# Recognizing a mixed surface on SecB with a helical minibinder

A binder at this site must cover aromatic and aliphatic side chains while accommodating the charges, hydroxyls and backbone groups among them, on a surface assembled from helix, strand and loop. The target is the preprotein translocase subunit SecB from Bacteroidales, and the binder is a helical protein of 86 residues. Every structure and effect described here is computed, and none comes from measurement.

Target sequence: MKQAVFSLKNYSVVKVMLDLENIPPQCIFDLKIEPSGIYFQRERQYVLDLVFKASYKKENTDIEVINIKLKAVFSFGDMVQAGTIPPYFYANSIAIIFPYVRAFVSTITLQANVAPIMIPTLNVSLLEHELRRNTVLK

Starting binder: SKEVEKVKKELEKAMEKVLKIIEKLAKAKSKKEKRKLEKELIKADYELVMIMKRGFKLGDEFVDYFLKKAGKFYGKDSKLMKKYLN

This is the structural model for those sequences.
């Protein structure tokens, strides 16, 4: 069996907030995706947090209607030098987990009997840079 | 392996299905048709996720294949979603 350079071990949606009570008609949401991570060097494990937020503006105040946190655990194979993260991991990990976030958000909004929120696809360059910037080594 | 090749084919079909539904959504005129297609898209997105979960357990060959296809898939998805959402 050939060992992967990195693999997704598991993921969980660990926080869900959905507050639809006061949404104005024909509201357009501001959507944000905020990636961050902790690399546990000894264990060769990277824990990726991806936070999806949807909000709208009311009287210059942001009103948050969705806040979802997905936590994903990746492991690196023995070919990866200890203490290093392959440069392509950041973009590739986001590409791997994004479909899970889109499917979850659209499902819960549909099930809430509202117009489903369909997340547009990734700005991979932006999210890659944000993940890299927000990675902590431990 | 035979399992990896099977799941690769399933991935391609699932990606194509998602793109076809978004294309139909971008052209849909009625609220009823849009709602029907949105439900179909949610189901297709879920099917894609399930194929990905199964494939990623098979190892590097599938991971590399997914990443090879992901750029084109996300490029088309983004273009079509912009038409649908606007």
């Amino acid at each position: 069996m050939k060992q992967a350079v990195f693999s997704l071990k598991n993921y969980s949606v660990v926080k869900v907030m959905l507050d639809l009570e006061n949404i104005p008609p024909q509201c357009i949401f501001d959507l944000k995706i905020e990636p961050s991570g902790i690399y546990f060097q000894r264990e060769r494990q990277y824990v990726l947090d991806l936070v999806f937020k949807a909000s709208y503006k009311k009287e210059n105040t942001d009103i948050e209607v969705i806040n979802i946190k997905l936590k994903a655990v990746f492991s690196f194979g023995d070919m990866v030098q200890a203490g290093t993260i392959p440069p392509y991991f950041y973009a590739n990990s986001i590409a791997i987990i994004f479909p899970y976030v889109r499917a979850f958000v659209s499902t819960i909004t549909l099930q809430a009997n509202v117009a489903p929120i369909m997340i547009p696809t990734l700005n991979v360059s932006l999210l890659e840079h944000e993940l890299r910037r927000n990675t902590v080594l431990k | 392996s035979k399992e990896v090749e099977k799941v690769k084919k399933e991935l391609e079909k699932a990606m194509e299905k998602v793109l076809k539904i978004i294309e139909k959504l971008a052209k849909a005129k009625s609220k009823k048709e849009k709602r029907k297609l949105e439900k179909e898209l949610i189901k297709a997105d879920y099917e894609l996720v399930m194929i990905m979960k199964r494939g990623f357990k098979l190892g590097d060959e599938f991971v590399d294949y997914f990443l090879k296809k992901a750029g084109k898939f996300y490029g088309k998805d983004s273009k079509l979603m912009k038409k649908y959402l606007n």

The binder meets SecB with its second and third helices. Each step makes one mutation in the best design so far.

## 1. V49->L

Binder V49, in helix 2, rests against target P99 and Y100. Leucine here is expected to hurt binding. It keeps the contact with Y100 but loses P99, suggesting that the longer side chain fits this patch less closely. Valine stays.

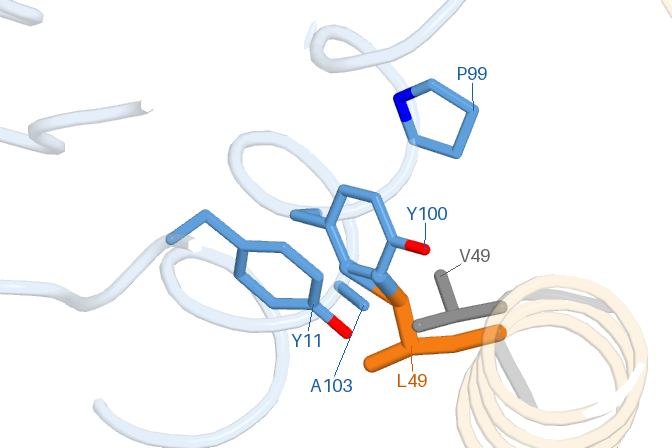
V49->L, with the old side chain in gray, the new one in orange, and target Y11, P99, Y100 and A103 in blue. Only one of the repeated predictions is pictured each time, with dashes for its possible hydrogen bonds; the discussion ignores those that don't recur across predictions.

## 2. V49->F

The same valine, beside target P99 and Y100, now becomes phenylalanine. Predicted binding is essentially unchanged. The ring reaches target L8, Y11, I96, I97 and Y100, but the binder shifts and its I42 leaves target L110, P116 and M118. Gains and losses plausibly cancel, and valine is retained.

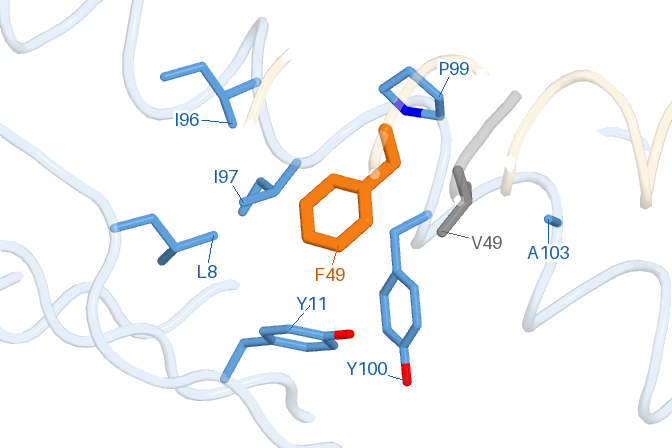
V49->F among target L8, Y11, I96, I97, P99 and Y100.

## 3. L67->W

Binder L67, in helix 3, touches target N92 and I96. Tryptophan is computed to be unfavorable. It lies against target A91, N92 and A95, and both it and binder F66 lose contact with target I96. The bulky indole may hold helix 3 away from that hydrophobic side chain. Leucine stays.

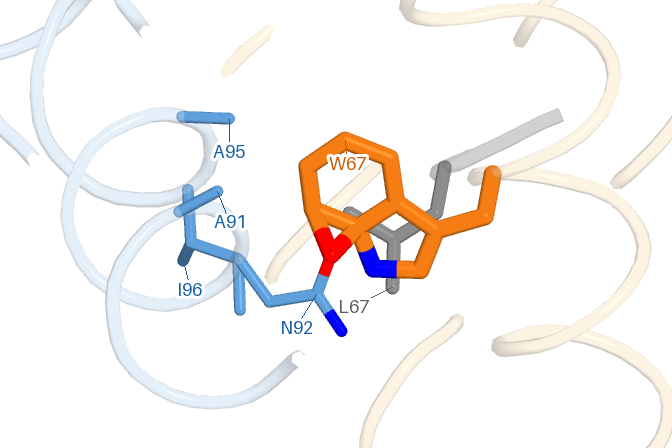
L67->W beside target A91, N92, A95 and I96.

## 4. M52->Y

Binder M52, in helix 2, contacts target P99 and Y100. With tyrosine, predicted binding is improved. The ring settles on target I96, while binder I42, D45 and Y46 gain contacts with target A103, P99 and Y100, respectively. Some packing with target L110 and M118 is lost, so the benefit may come from better seating of the middle of helix 2. Y52 is carried forward.

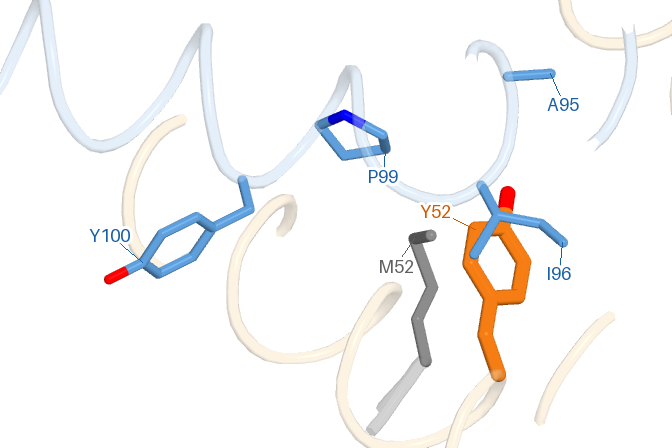
M52->Y near target A95, I96, P99 and Y100.

## 5. D45->N

Binder D45, in helix 2, touches target P99 and forms a salt bridge with target R102. Its neutral counterpart, asparagine, is predicted to diminish binding sharply. The amide only grazes R102, and binder Y46 loses its packing against target Y100 and A103. Either the missing charge pair or the loosened neighbor could contribute. The mutation is set aside.

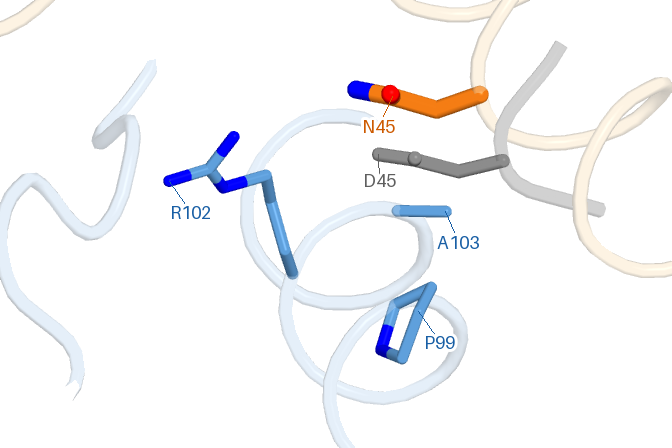
D45->N with target P99, R102 and A103.

## 6. Y46->L

Binder Y46, in helix 2, lies against target Y100 and A103 and hydrogen-bonds to target T107. Leucine is predicted to destabilize the complex greatly. The variant cannot be placed reliably on SecB, so its contacts are unknown. Loss of the ring, the hydroxyl or both is a plausible cause. Tyrosine stays.

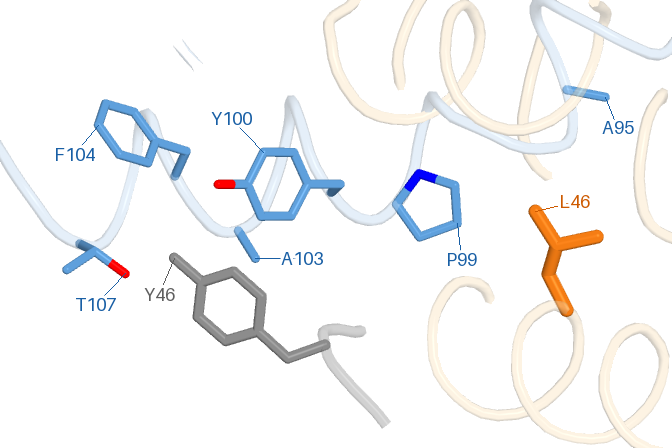
Y46->L laid onto the earlier design's pose, near target Y100, A103, F104 and T107.

## 7. M50->K

Binder M50, in helix 2, makes only glancing contact with target Y11. Lysine is expected to help. It is just as peripheral, so the contacts do not explain the gain, although a charged side chain may suit the watery rim of an interface better than methionine. K50 joins Y52 in the best design so far.

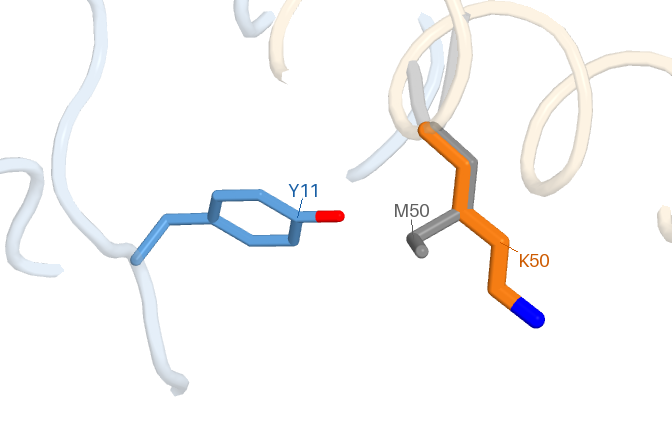
M50->K beside target Y11.

## 8. F66->L

Binder F66, in helix 3, meets target N92 and I96. Leucine leaves predicted binding about the same. It gives up N92 but still covers I96, amid mixed gains and losses elsewhere. A smaller hydrophobic group appears sufficient, but with no clear advantage to the mutation, phenylalanine remains.

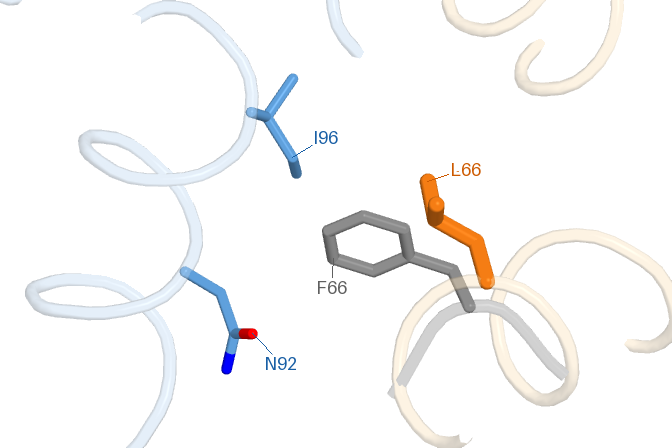
F66->L with target N92 and I96.

## 9. I42->A

Binder I42, in helix 2, sits against target A103 and S106. Alanine is computed to be strongly unfavorable. Its methyl group scarcely reaches S106, and farther away binder V63 loses target A4 and F6. Shortening the side chain probably leaves a gap and disturbs how the binder sits. Isoleucine is retained.

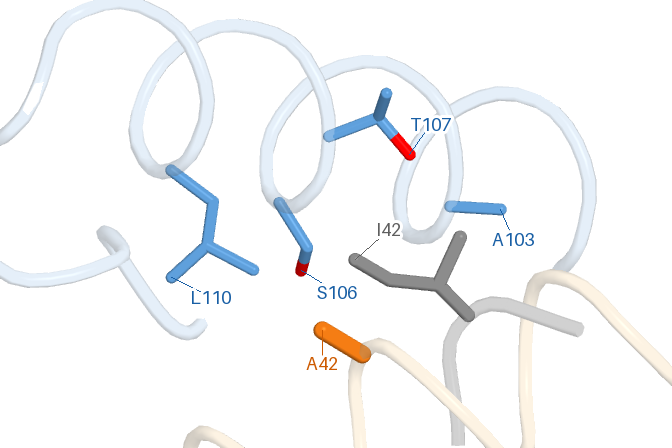
I42->A near target A103, S106, T107 and L110.

## 10. F56->I

Binder F56, late in helix 2, spans target F6 and S7 on the strand and I96 on the helix. With isoleucine, predicted binding is greatly reduced. The partners are the same, but hydrogen bonds from binder K53 and D60 to the target backbone at K9 and K2 disappear. The branched side chain may alter how its neighbors line up along the target. Phenylalanine stays.

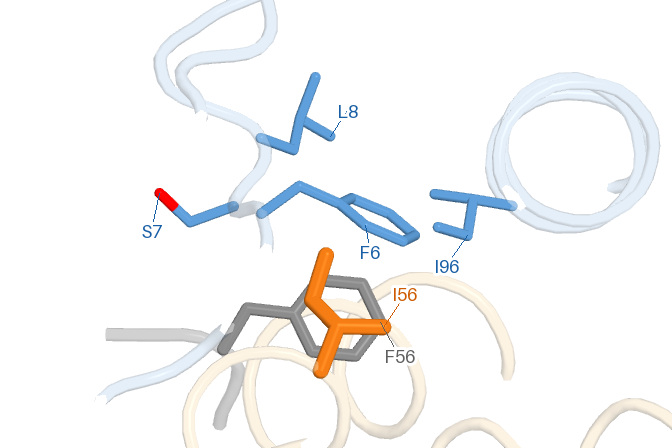
F56->I among target F6, S7, L8 and I96.

## 11. F56->Y

This mutation adds a hydroxyl to the binder ring that touches target F6, S7 and I96. It is expected to hurt binding badly. Tyrosine keeps F6 and I96 and hydrogen-bonds to target N92, but it loses S7, and binder D60 parts from target K2 and A4. Accommodating the hydroxyl may cost more along the target's N-terminal segment than the new bond returns. The mutation is dropped.

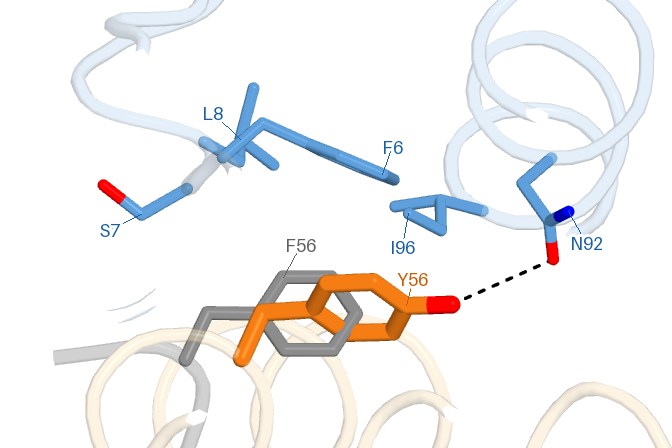
F56->Y among target F6, S7, L8, N92 and I96.

## 12. D77->A

Binder D77, in helix 3, forms a salt bridge with target R102. Alanine is predicted to destabilize the complex severely. No dependable bound arrangement emerges, so the cause is uncertain, but removing a carboxylate that pairs with the arginine is the likely one. Aspartate stays.

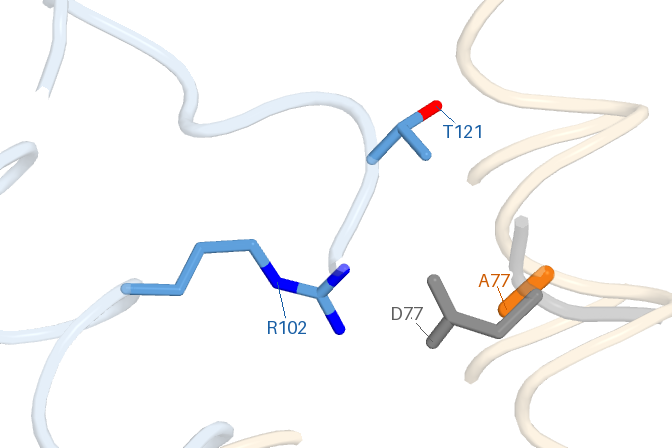
D77->A with target R102 and T121.

## 13. F56->D

Binder F56, against target F6, S7 and I96, now becomes a small, charged aspartate. The exchange is computed to be roughly neutral. Aspartate touches target S7 and hydrogen-bonds both to it and to the backbone of target L8, while binder Y52 also reaches L8. Polar bonds to the strand seem to compensate for the lost ring, an option that neither isoleucine nor tyrosine takes up. The best design so far keeps F56.

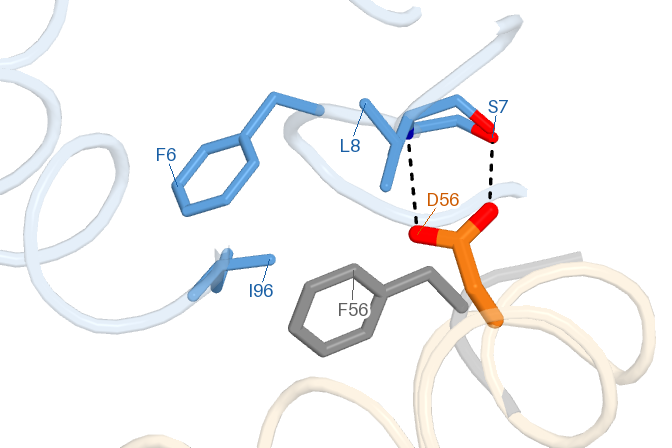
F56->D among target F6, S7, L8 and I96.

## 14. D45->N

Binder D45 still touches target P99 and pairs with target R102, and the mutation of step 5 is now made with binder K50 present. It is predicted to boost binding. Asparagine gives up the salt bridge but holds P99, binder Y46 keeps its packing, and binder L41 and M81 gain target M118 and P120, respectively.

The charge at position 45 thus appears dispensable when the surrounding packing survives, perhaps because binder D77 still pairs with the arginine. How K50 brings about this reversal is not evident from the contacts. N45 is carried forward.

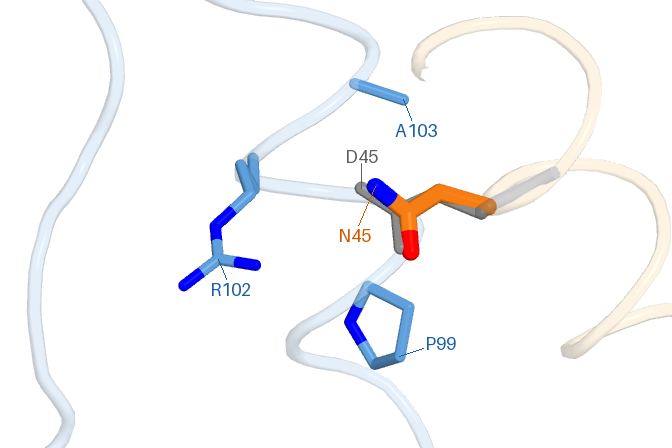
D45->N with target P99, R102 and A103.

## 15. Y52->W

Binder Y52 rests on target I96. With tryptophan in its place, predicted binding is much reduced. The binder's placement becomes too uncertain to assign contacts. Since tyrosine outperforms methionine here, the space may admit a single ring yet be too tight for an indole. Tyrosine remains.

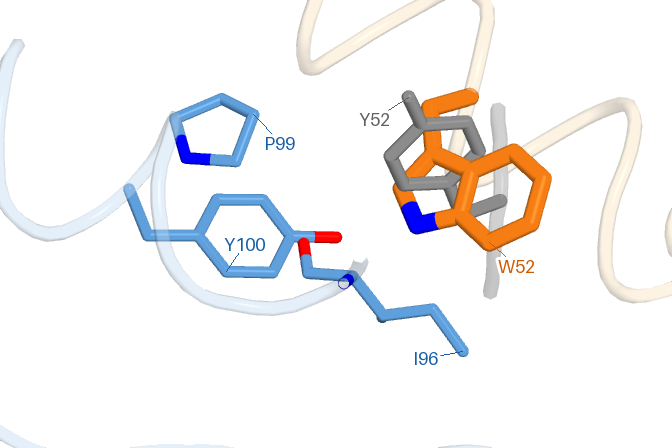
Y52->W near target I96, P99 and Y100.

## 16. S78->L

Binder S78, in helix 3, lightly brushes target P120 and T121. Leucine is computed to be highly unfavorable. It makes fuller contact with T121, but binder K82 loses its own contact there. Crowding beside binder D77 is possible, though these modest changes do not account for so large a penalty. Serine stays.

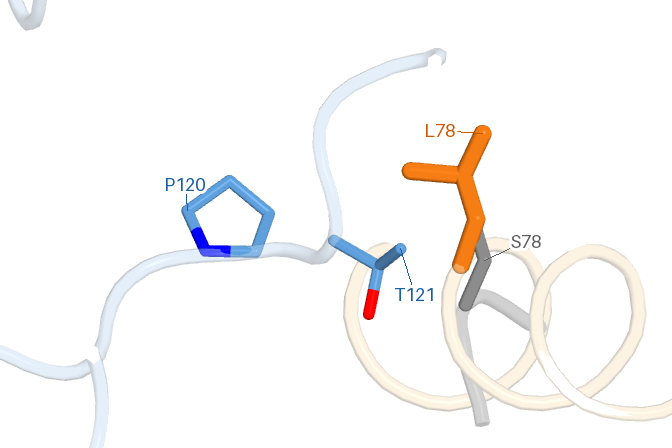
S78->L beside target P120 and T121.

## 17. Y46->F

Binder Y46 contacts target Y100 and A103 and hydrogen-bonds to target T107, and phenylalanine removes only its hydroxyl. The mutation is predicted to diminish binding greatly. The ring keeps both packing partners and adds target F104, but the bond to T107 is gone. Together with the leucine result, this points to the hydroxyl as a key feature. Tyrosine is retained.

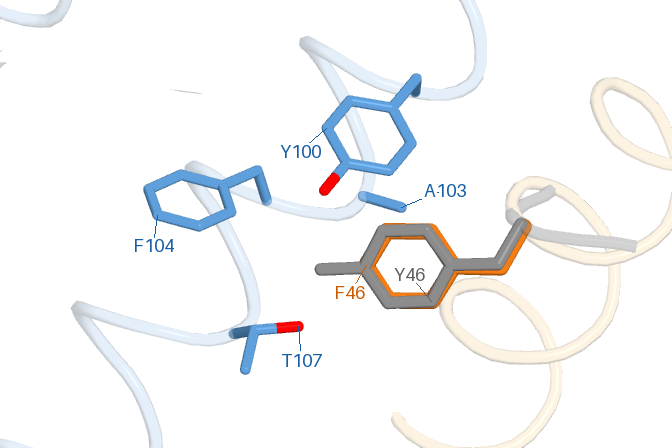
Y46->F with target Y100, A103, F104 and T107.

## The resulting design

The best design overall combines M52->Y, M50->K and D45->N, all in helix 2. Its predicted binding is greatly improved over the start, and its interface is modelled with confidence.

Final binder: SKEVEKVKKELEKAMEKVLKIIEKLAKAKSKKEKRKLEKELIKANYELVKIYKRGFKLGDEFVDYFLKKAGKFYGKDSKLMKKYLN

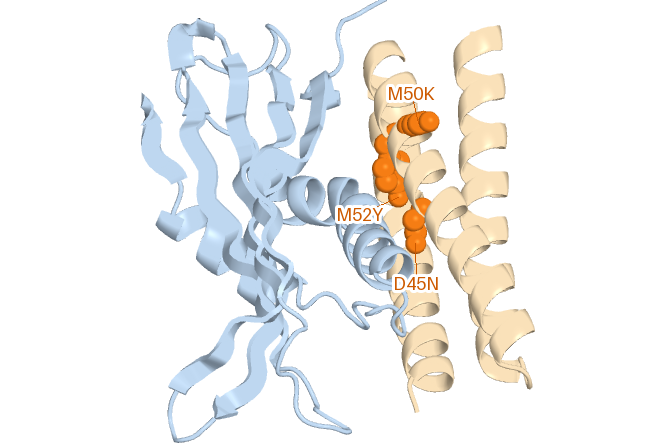
The whole final complex, with the target in pale blue, the binder in pale orange and the side chains that differ from the start as orange spheres.

## What SecB asks of a binder

The predictions favor closely fitted hydrophobic packing held in register by well-placed polar groups. The clearest polar requirements are a tyrosine at binder position 46, bonding to target T107, and an aspartate at 77, pairing with target R102. For packing, they favor isoleucine at binder position 42, a compact valine at 49 against target P99 and Y100, and tyrosine at 52 over target I96.

Other binder positions allow a choice. Position 56 can meet the target strand through phenylalanine's packing or aspartate's hydrogen bonds, 66 accepts phenylalanine or leucine, and 49 tolerates phenylalanine with a shift in pose. Lysine is preferred to methionine at the peripheral position 50, and asparagine at 45 is favored only with that lysine present.

The predictions disfavor tryptophan at binder positions 52 and 67, leucine at 49 and 78, and isoleucine or tyrosine at 56. They also argue strongly against trimming binder I42 or D77 to alanine, and against giving up the hydroxyl of binder Y46, even for extra nonpolar contact.